The starting design was a 123-residue nanobody (VHH) directed at a C40 family peptidase from Actinomycetes, possibly a single domain of that protein. It had no reliably modelled position on the target. All structures and outcomes described here were computed rather than measured, and may not reflect real binding.

Target sequence: ARPAAAAPPPAAGAGAPTPQAAAAVRHALGQVGVPYRWGAESPGEAFDCSGLTHWAYGEAGVDIPRTAAAQAVGRPVGPGELLPGDLVVWEGHVAMVVDEGRMVEAGDPVGVHPIRTSNLGMAFLGFWRPTG

Starting nanobody sequence: QVQLVESGGGLVQAGGSLRLSCAASGFTFSNYIMGWYRQAPGKEREFVAAITGSGGNTYYADSVKGRFTISRDNAKNTVYLQMNSLKPEDTAVYYCAVAPMGSGDLDGGYAYWGQGTQVTVSS

Here is the predicted structure of the unmutated complex.
Amino acid sequence: ARPAAAAPPPAAGAGAPTPQAAAAVRHALGQVGVPYRWGAESPGEAFDCSGLTHWAYGEAGVDIPRTAAAQAVGRPVGPGELLPGDLVVWEGHVAMVVDEGRMVEAGDPVGVHPIRTSNLGMAFLGFWRPTG
Amino acid sequence: QVQLVESGGGLVQAGGSLRLSCAASGFTFSNYIMGWYRQAPGKEREFVAAITGSGGNTYYADSVKGRFTISRDNAKNTVYLQMNSLKPEDTAVYYCAVAPMGSGDLDGGYAYWGQGTQVTVSS
Repeated sequence: ARPAAAAPPPAAGAGAPTPQAAAAVRHALGQVGVPYRWGAESPGEAFDCSGLTHWAYGEAGVDIPRTAAAQAVGRPVGPGELLPGDLVVWEGHVAMVVDEGRMVEAGDPVGVHPIRTSNLGMAFLGFWRPTG
Repeated sequence: QVQLVESGGGLVQAGGSLRLSCAASGFTFSNYIMGWYRQAPGKEREFVAAITGSGGNTYYADSVKGRFTISRDNAKNTVYLQMNSLKPEDTAVYYCAVAPMGSGDLDGGYAYWGQGTQVTVSS
């Protein structure tokens, strides 16, 4: 094992607006590396985009819709207001904010990437805070 | 602006080989599944092969399995199709394609396409 750094990194979901959003972030990050499969919601095995976010929030006790565009729920937020657990929603894709500059998404595989609003011309439907 | 530029097509005798290339720009190449499709005259465009962003998984149409190999070089933003044991039935315009995340399989309706490169296999 390597020596620890002087300070540990911040815990996943730090700064989230609710304990449920913080938990959803931790659940989603636990799936990094899992492959993509259309229609899947099978932790450790496969997810589609909205299956990851639906599962992660469900594990945190929050029920959000299953399909990507339908996950534009709760409070709309601006790009300067993003907090961990906020959803980045397109017409056919969705990702979850994990910190100030990054989001987790079920591409292939589930990965952590810089926050973006573009997806090859797919309509962007906004940033959304499911827990208000 | 998304651009996909295919090259490497040509005329080859049956049993021969060709390697197609597709240079991509205008998007974060390594994040996206890339695919090859082909269209023979008078026929519908058909799936040939696809490769995940990391290159960890590949997919092939049954008609090309064992003969064609898809690969990618993320440092060069390029996807390749190595075509071996070519048959006259492989004659077609070959297209490189990419689709938005979450749009389903690469045979969905939202793909961006290159201009295509002609492959002609003579008997």

Residues are numbered sequentially along each chain, not by an antibody scheme. All mutations were in the binder, and target residues are identified as such.

## Trial 1

Binding after Pro100Val + Gly102Tyr was predicted to deteriorate relative to the starting design. Both mutations lay in CDR3, replacing a rigid proline and a flexible glycine. Neither design settled into a dependable pose, so contacts could not explain the difference, and the starting design was kept.

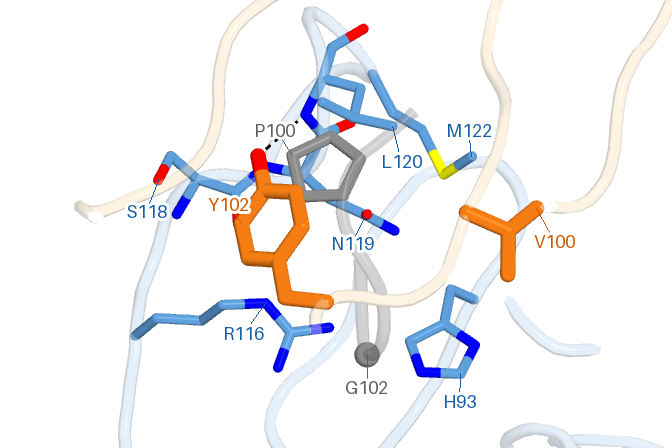
Gly102Tyr and Pro100Val near target His93, Asn119 and Leu120, with the old binder laid onto the new pose (in close-ups, old side chains are gray, new ones orange and target residues blue). These views use one predicted model apiece and draw its polar contacts as dashes; the text goes by what most predictions agree on, which may be fewer bonds.

## Trial 2

Ile33Phe + Gly55Ser + Asn57Tyr + Ser103Ala, compared with the starting design, produced tighter predicted binding. A defined pose emerged. Phe33 in CDR1 packed against target Tyr36. In CDR2, Tyr57 lay against target Arg37, and Ser55 hydrogen-bonded to target Asp108 through both backbone and side chain. Ala103 in CDR3 only grazed target Gly92 and Met122.

Aromatic packing and hydrogen-bond donors facing a carboxylate plausibly anchored the binder, although no single mutation could be credited. All four were carried forward as the best design so far.

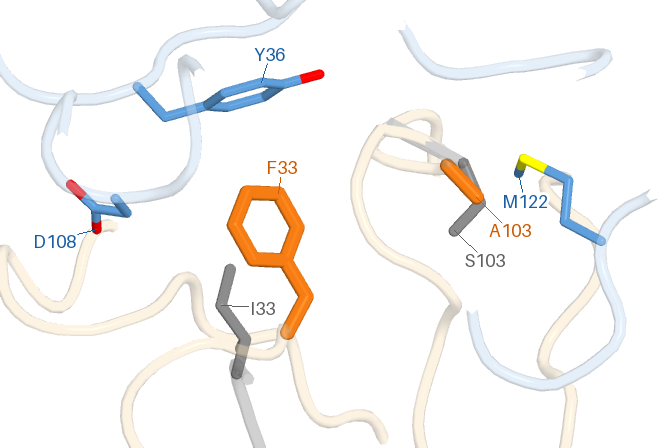
Ile33Phe and Ser103Ala with target Tyr36, Asp108 and Met122.

## Trial 3

With Ser55Lys + Pro100Thr + Gly102His + Ala103Ile, predicted affinity fell far below that of the best design so far. The pose became uncertain, and the set was dropped. Ser55 had bonded to target Asp108, and Pro100 had packed against target Asn119, Leu120 and Met122. Lysine might seem a natural partner for aspartate, but it cannot reproduce the short reach of a serine hydroxyl. Enlarging Gly102 and Ala103 may also have crowded CDR3.

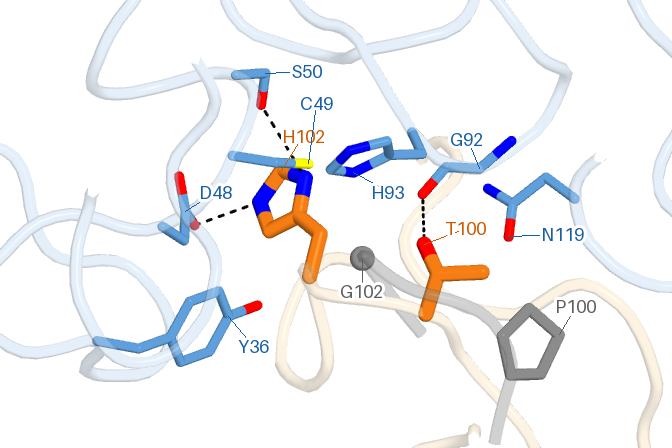
Gly102His and Pro100Thr with target Tyr36, Cys49, His93 and Asn119.

## Trial 4

Adding Gly56Leu + Tyr57Gly was expected to weaken binding. Gly56 had brushed target Asp108 and Tyr57 had rested on target Arg37, but neither replacement made a lasting contact. Neighbouring Ser54 and Ser55 also lost hydrogen bonds to target Asp108.

Elsewhere, Phe27 and Tyr112 made new contacts with target Leu120, and Tyr110 bonded to target Glu91. These gains apparently did not compensate for the loosened CDR2, and the pair was not kept.

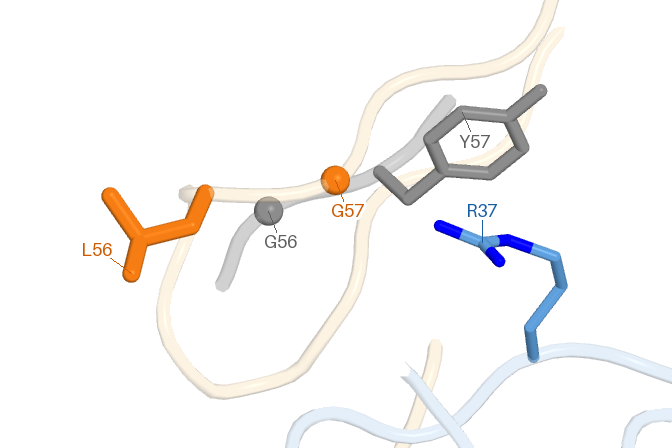
Tyr57Gly and Gly56Leu with target Arg37.

## Trial 5

Binding after Phe33Trp + Tyr57Gln + Gly104Asp + Tyr112Phe was computed to deteriorate, and the set was discarded. No reliable pose remained. The mutations altered the aromatic residues lying against target Tyr36, Arg37 and Leu120, respectively Phe33, Tyr57 and Tyr112, and put a charge where Gly104 had skimmed target Trp38. A bulkier ring at 33 or the missing ring at 57 may have disturbed packing, but the effects were not separable.

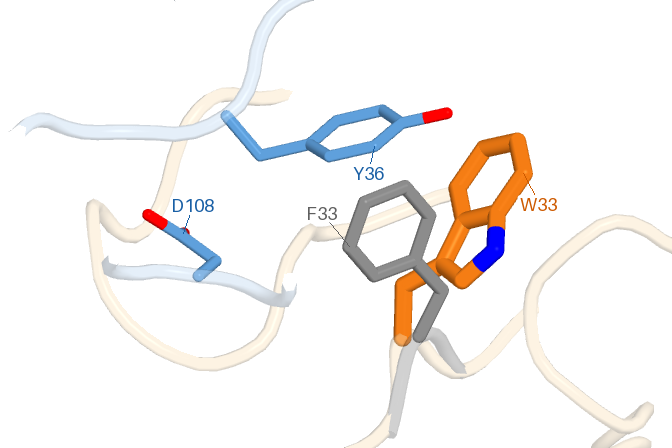
Phe33Trp with target Tyr36 and Asp108, the variant laid onto the earlier pose.

## Trial 6

Tyr32Arg + Pro100Val + Gly104Leu + Tyr112Asn, compared with the best design so far, gave much looser predicted binding. The variant could not be placed with confidence and was dropped. Tyr32, Pro100 and Tyr112 had all packed against target Leu120. Exchanging both tyrosines for charged or polar side chains probably stripped this leucine of hydrophobic cover, while the smaller contact of Gly104 with target Trp38 was also altered.

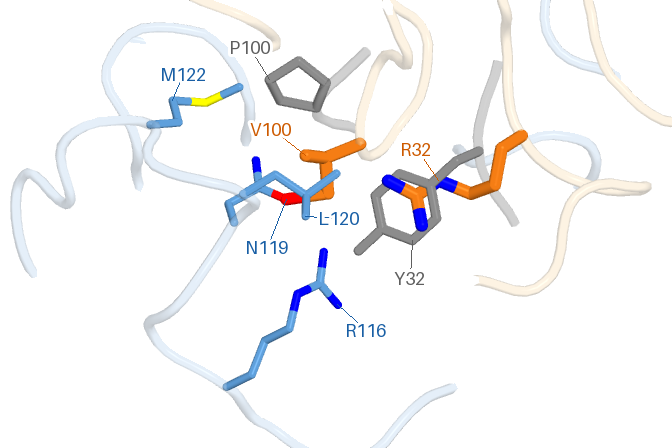
Pro100Val and Tyr32Arg with target Arg116, Asn119, Leu120 and Met122.

## Trial 7

For Gly53Arg + Pro100Phe, modelled affinity was sharply lower than for the best design so far. The pose was no longer defined, and neither mutation was retained. The backbone of Gly53 had bonded to target Asp108, an approach that may leave little room for arginine. Phenylalanine kept position 100 hydrophobic, but lacked the compact shape and backbone constraint of the proline that had fitted against target Asn119, Leu120 and Met122.

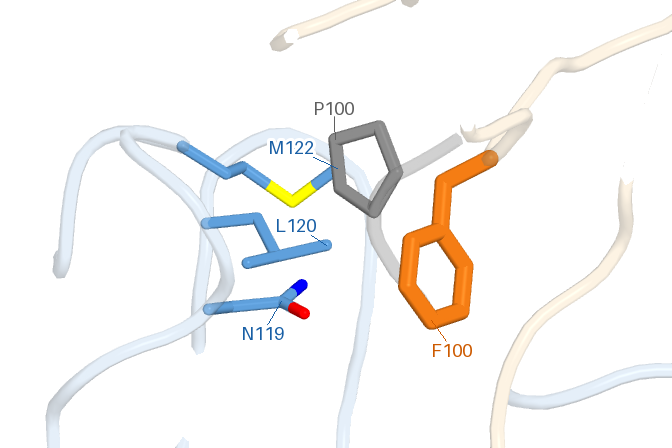
Pro100Phe with target Asn119, Leu120 and Met122, the variant laid onto the earlier pose.

## Trial 8

Adding Gly53Lys + Gly56Ala + Pro100Gly + Gly102His was predicted to make binding much weaker. The variant had no settled pose and was set aside. Both CDR2 glycines near target Asp108 acquired side chains, as did Gly102 near target Tyr36 and His93, while position 100 lost its packing ring. Glycine and proline strongly influence backbone geometry, so the shape of either loop may have suffered.

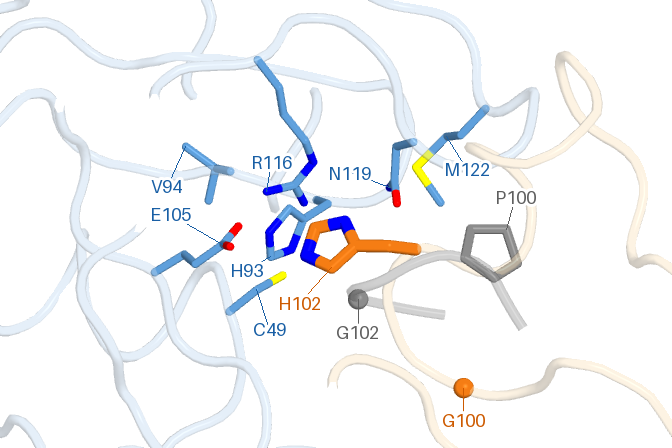
Pro100Gly and Gly102His with target Cys49, His93, Asn119 and Met122, the variant laid onto the earlier pose.

## Trial 9

Binding after Tyr32Asn + Met101Asp was predicted to deteriorate greatly, and the pair was rejected. The binder's position again became uncertain. Tyr32 had covered target Leu120, while Met101 had packed against target His93 and bonded through its backbone to target Asn119. Short polar replacements offered less packing surface, and aspartate may have been costly to bury.

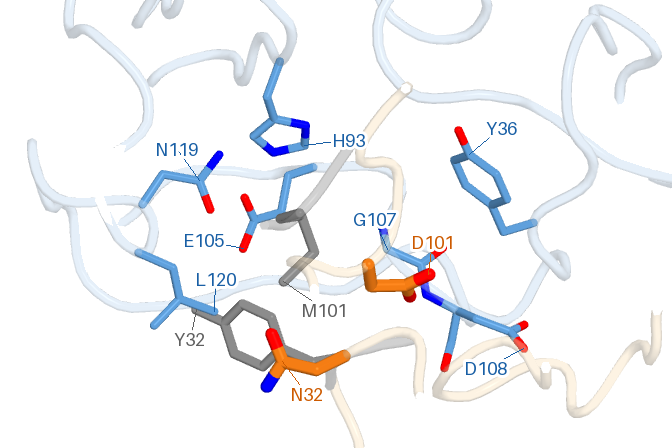
Met101Asp and Tyr32Asn with target His93, Glu105, Asn119 and Leu120, the variant laid onto the earlier pose.

## Trial 10

Phe33Tyr + Tyr57Trp + Met101Thr + Gly102Gln, set against the best design so far, produced far looser computed binding. No dependable pose was found, and the set was dropped. The rings facing target Tyr36 and Arg37 remained aromatic but grew larger. Near target His93, flexible Met101 became short and branched, and Gly102 gained a side chain. Poorer shape matching was plausible at any of these positions.

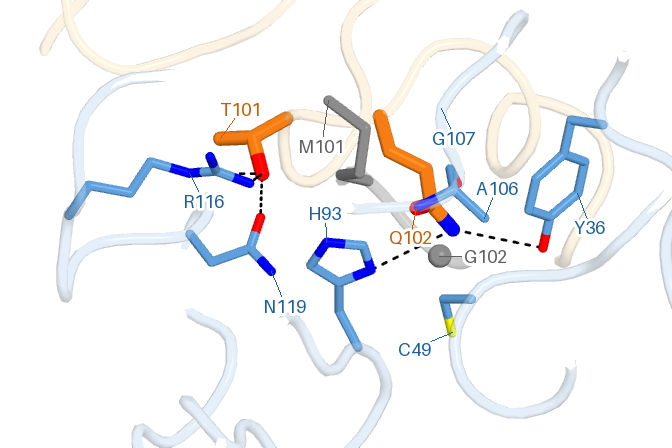
Met101Thr and Gly102Gln with target Tyr36, Cys49, His93 and Asn119.

## Trial 11

With Asn31Arg + Met101Gln + Tyr110Gly, predicted affinity was lowered relative to the best design so far. Gln101 preserved methionine's packing against target His93 and its backbone bond to target Asn119. Position 110 made no persistent contact before or after. In CDR1, Asn31 had lightly touched target His113, whereas Arg31 sat close to target Arg116. Repulsion between these positive charges was the likeliest explanation, though it was not tested alone. The set was not kept.

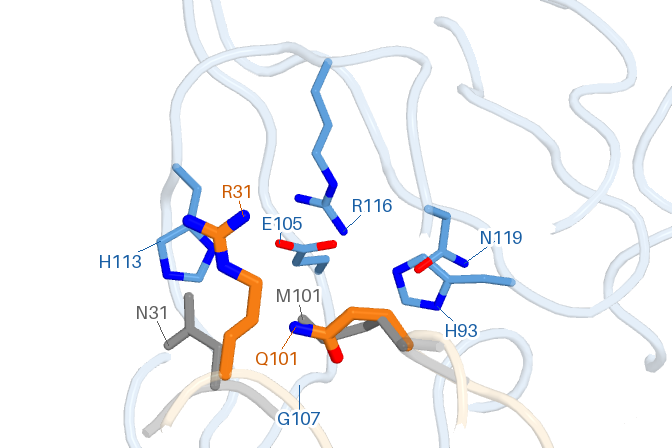
Met101Gln and Asn31Arg with target His93, His113, Arg116 and Asn119.

## Trial 12

Adding Phe33Tyr + Ser55Asn + Val98Tyr + Met101Tyr was expected to weaken binding substantially. The pose became unreliable, and the variant was discarded. All four original residues had made contacts: Phe33 with target Tyr36, Ser55 with target Asp108, Val98 with target Leu120, and Met101 with target His93 and Asn119. Every replacement was larger, suggesting that the interface could not absorb so much added bulk.

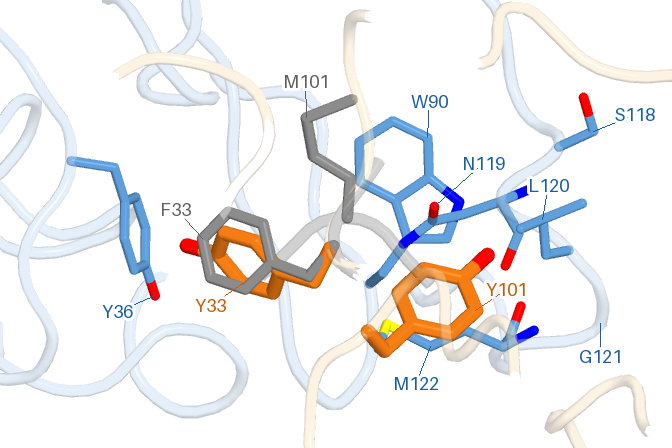
Met101Tyr and Phe33Tyr with target Tyr36, Asn119 and Leu120, the variant laid onto the earlier pose.

## Trial 13

Binding after Ser54Gly + Ala99Leu + Tyr110Gly was predicted to improve. Gly54 kept serine's backbone-to-backbone bond with target Asp108 and, despite losing the hydroxyl bond, engaged that residue further through its own backbone. Leu99, like alanine, only grazed target Leu120. Gly110 formed a backbone-to-backbone bond with target Gly121, where tyrosine had made no lasting contact.

The glycines may have allowed a closer approach of the two backbones. However, Gly110 had not formed this bond in trial 11, so context evidently mattered. All three mutations entered the best design so far.

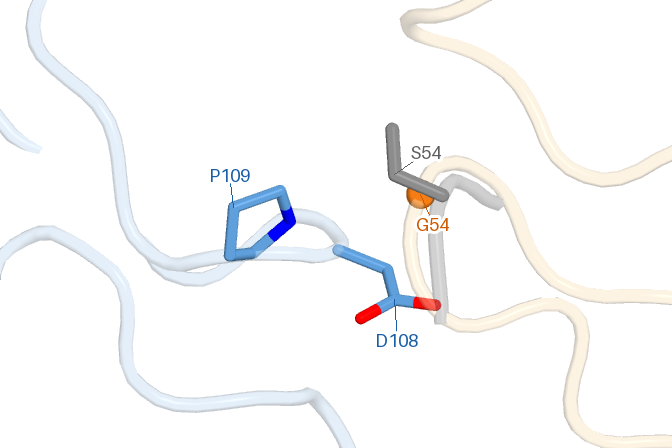
Ser54Gly with target Asp108 and Pro109.

## Trial 14

Phe33Leu + Gly110Leu, compared with the new best design so far, gave much looser predicted binding. The variant lacked a trustworthy pose and was dropped. Phe33 had by now packed against both target Tyr36 and Asp108, and leucine offered no flat ring for these contacts. A side chain at 110 may also have hindered the backbone bond to target Gly121.

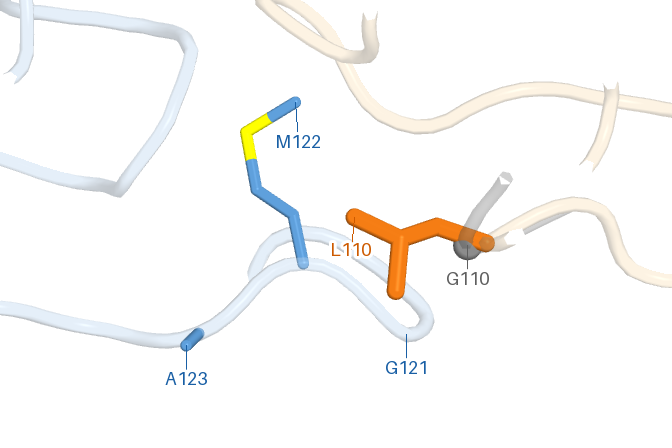
Gly110Leu with target Gly121, Met122 and Ala123, the variant laid onto the earlier pose.

## Trial 15

For Gly102Leu + Gly104Asp, modelled affinity was lower than for the best design so far. Both glycines had touched the target only lightly. Leu102 now bonded through its backbone to target Tyr36. Asp104 packed against target Thr67 and hydrogen-bonded to target Ser50 and the Ala68 backbone, while Ala103 gained a backbone bond to target Gly92.

These added contacts did not explain the decline. Loop strain or the cost of shielding a charge from water may have outweighed them. The pair was not retained.

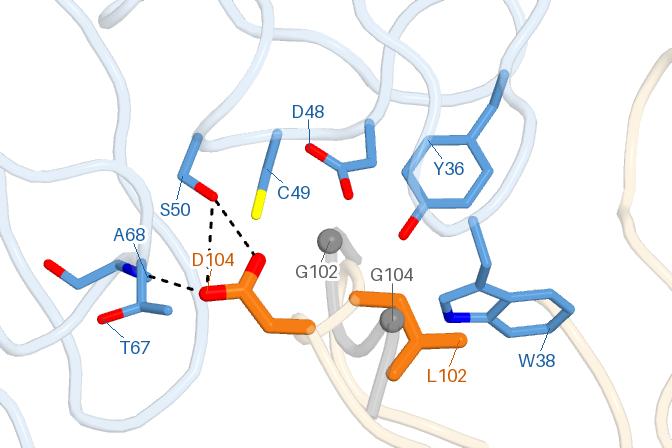
Gly104Asp and Gly102Leu with target Tyr36, Ser50, Thr67 and Ala68, the old binder laid onto the new pose.

## Trial 16

Adding Leu99Gln + Met101Arg was computed to make binding far weaker. Position 99 still just touched target Leu120. Arg101 retained methionine's contacts with target His93 and Asn119 and added a salt bridge to target Glu105, but also came close to target Arg116. The neighbouring positive charge may have offset the salt bridge, and a polar residue at 99 could have unsettled CDR3. Both mutations were dropped.

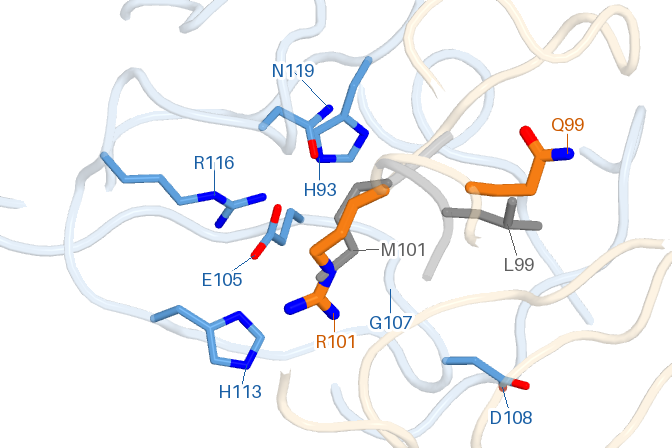
Met101Arg and Leu99Gln with target His93, Glu105, Arg116 and Asn119.

## Trial 17

Binding after Tyr59Glu + Met101Gln was predicted to improve greatly. Tyr59 in CDR2 had only brushed target Arg37 and Trp38, whereas Glu59 packed against that tryptophan. Phe33 and Ala50 also gained packing against target Trp38, and Phe33 reached target Gly107. Gln101 kept the backbone bond to target Asn119 but no longer packed against target His93, and Gly54 lost its backbone-to-backbone bond with target Asp108.

Removing the tyrosine ring may have let the binder close around target Trp38, while neutral glutamine plausibly suited the mixed charges near position 101. Neither mutation was isolated, and both were kept.

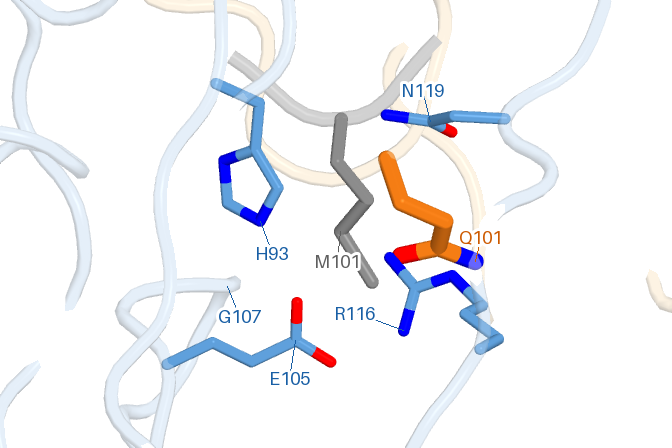
Met101Gln with target His93, Glu105, Arg116 and Asn119.

## Final design and interface preferences

The overall best design combined the mutations of trials 2, 13 and 17. It had a confidently modelled interface and was predicted to bind far more tightly than the starting design.

Final nanobody sequence: QVQLVESGGGLVQAGGSLRLSCAASGFTFSNYFMGWYRQAPGKEREFVAAITGGSGYTEYADSVKGRFTISRDNAKNTVYLQMNSLKPEDTAVYYCAVLPQGAGDLDGGGAYWGQGTQVTVSS

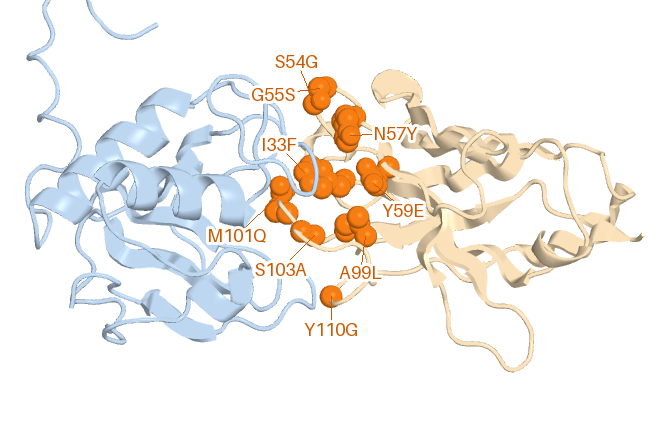
The whole final complex, with the target pale blue, the binder pale orange and side chains differing from the start as orange spheres.

The predictions favored a binder that gripped several target loops, although the combined mutations left individual contributions uncertain. Target Tyr36, Arg37 and Trp38 were best served by aromatic Phe33 and Tyr57, with Ala50, Thr52, Glu59 and Leu106 completing the packing around the tryptophan. Target Asp108 suited small hydroxyl-bearing Thr52 and Ser55, together with the Gly54 backbone. Target Leu120 called for nonpolar surface from Tyr32, Val98, Pro100 and Tyr112.

In CDR3, the models favored neutral Gln101 and small residues at 102–104 and 110, whose backbones bonded to target Tyr36, Trp38, Gly92, His93, Asn119 and Gly121. They disfavored variants that replaced Pro100, altered Phe33 or Tyr57, put long basic side chains at 53 or 55, enlarged Gly102 or Gly104, or brought a positive charge near target Arg116.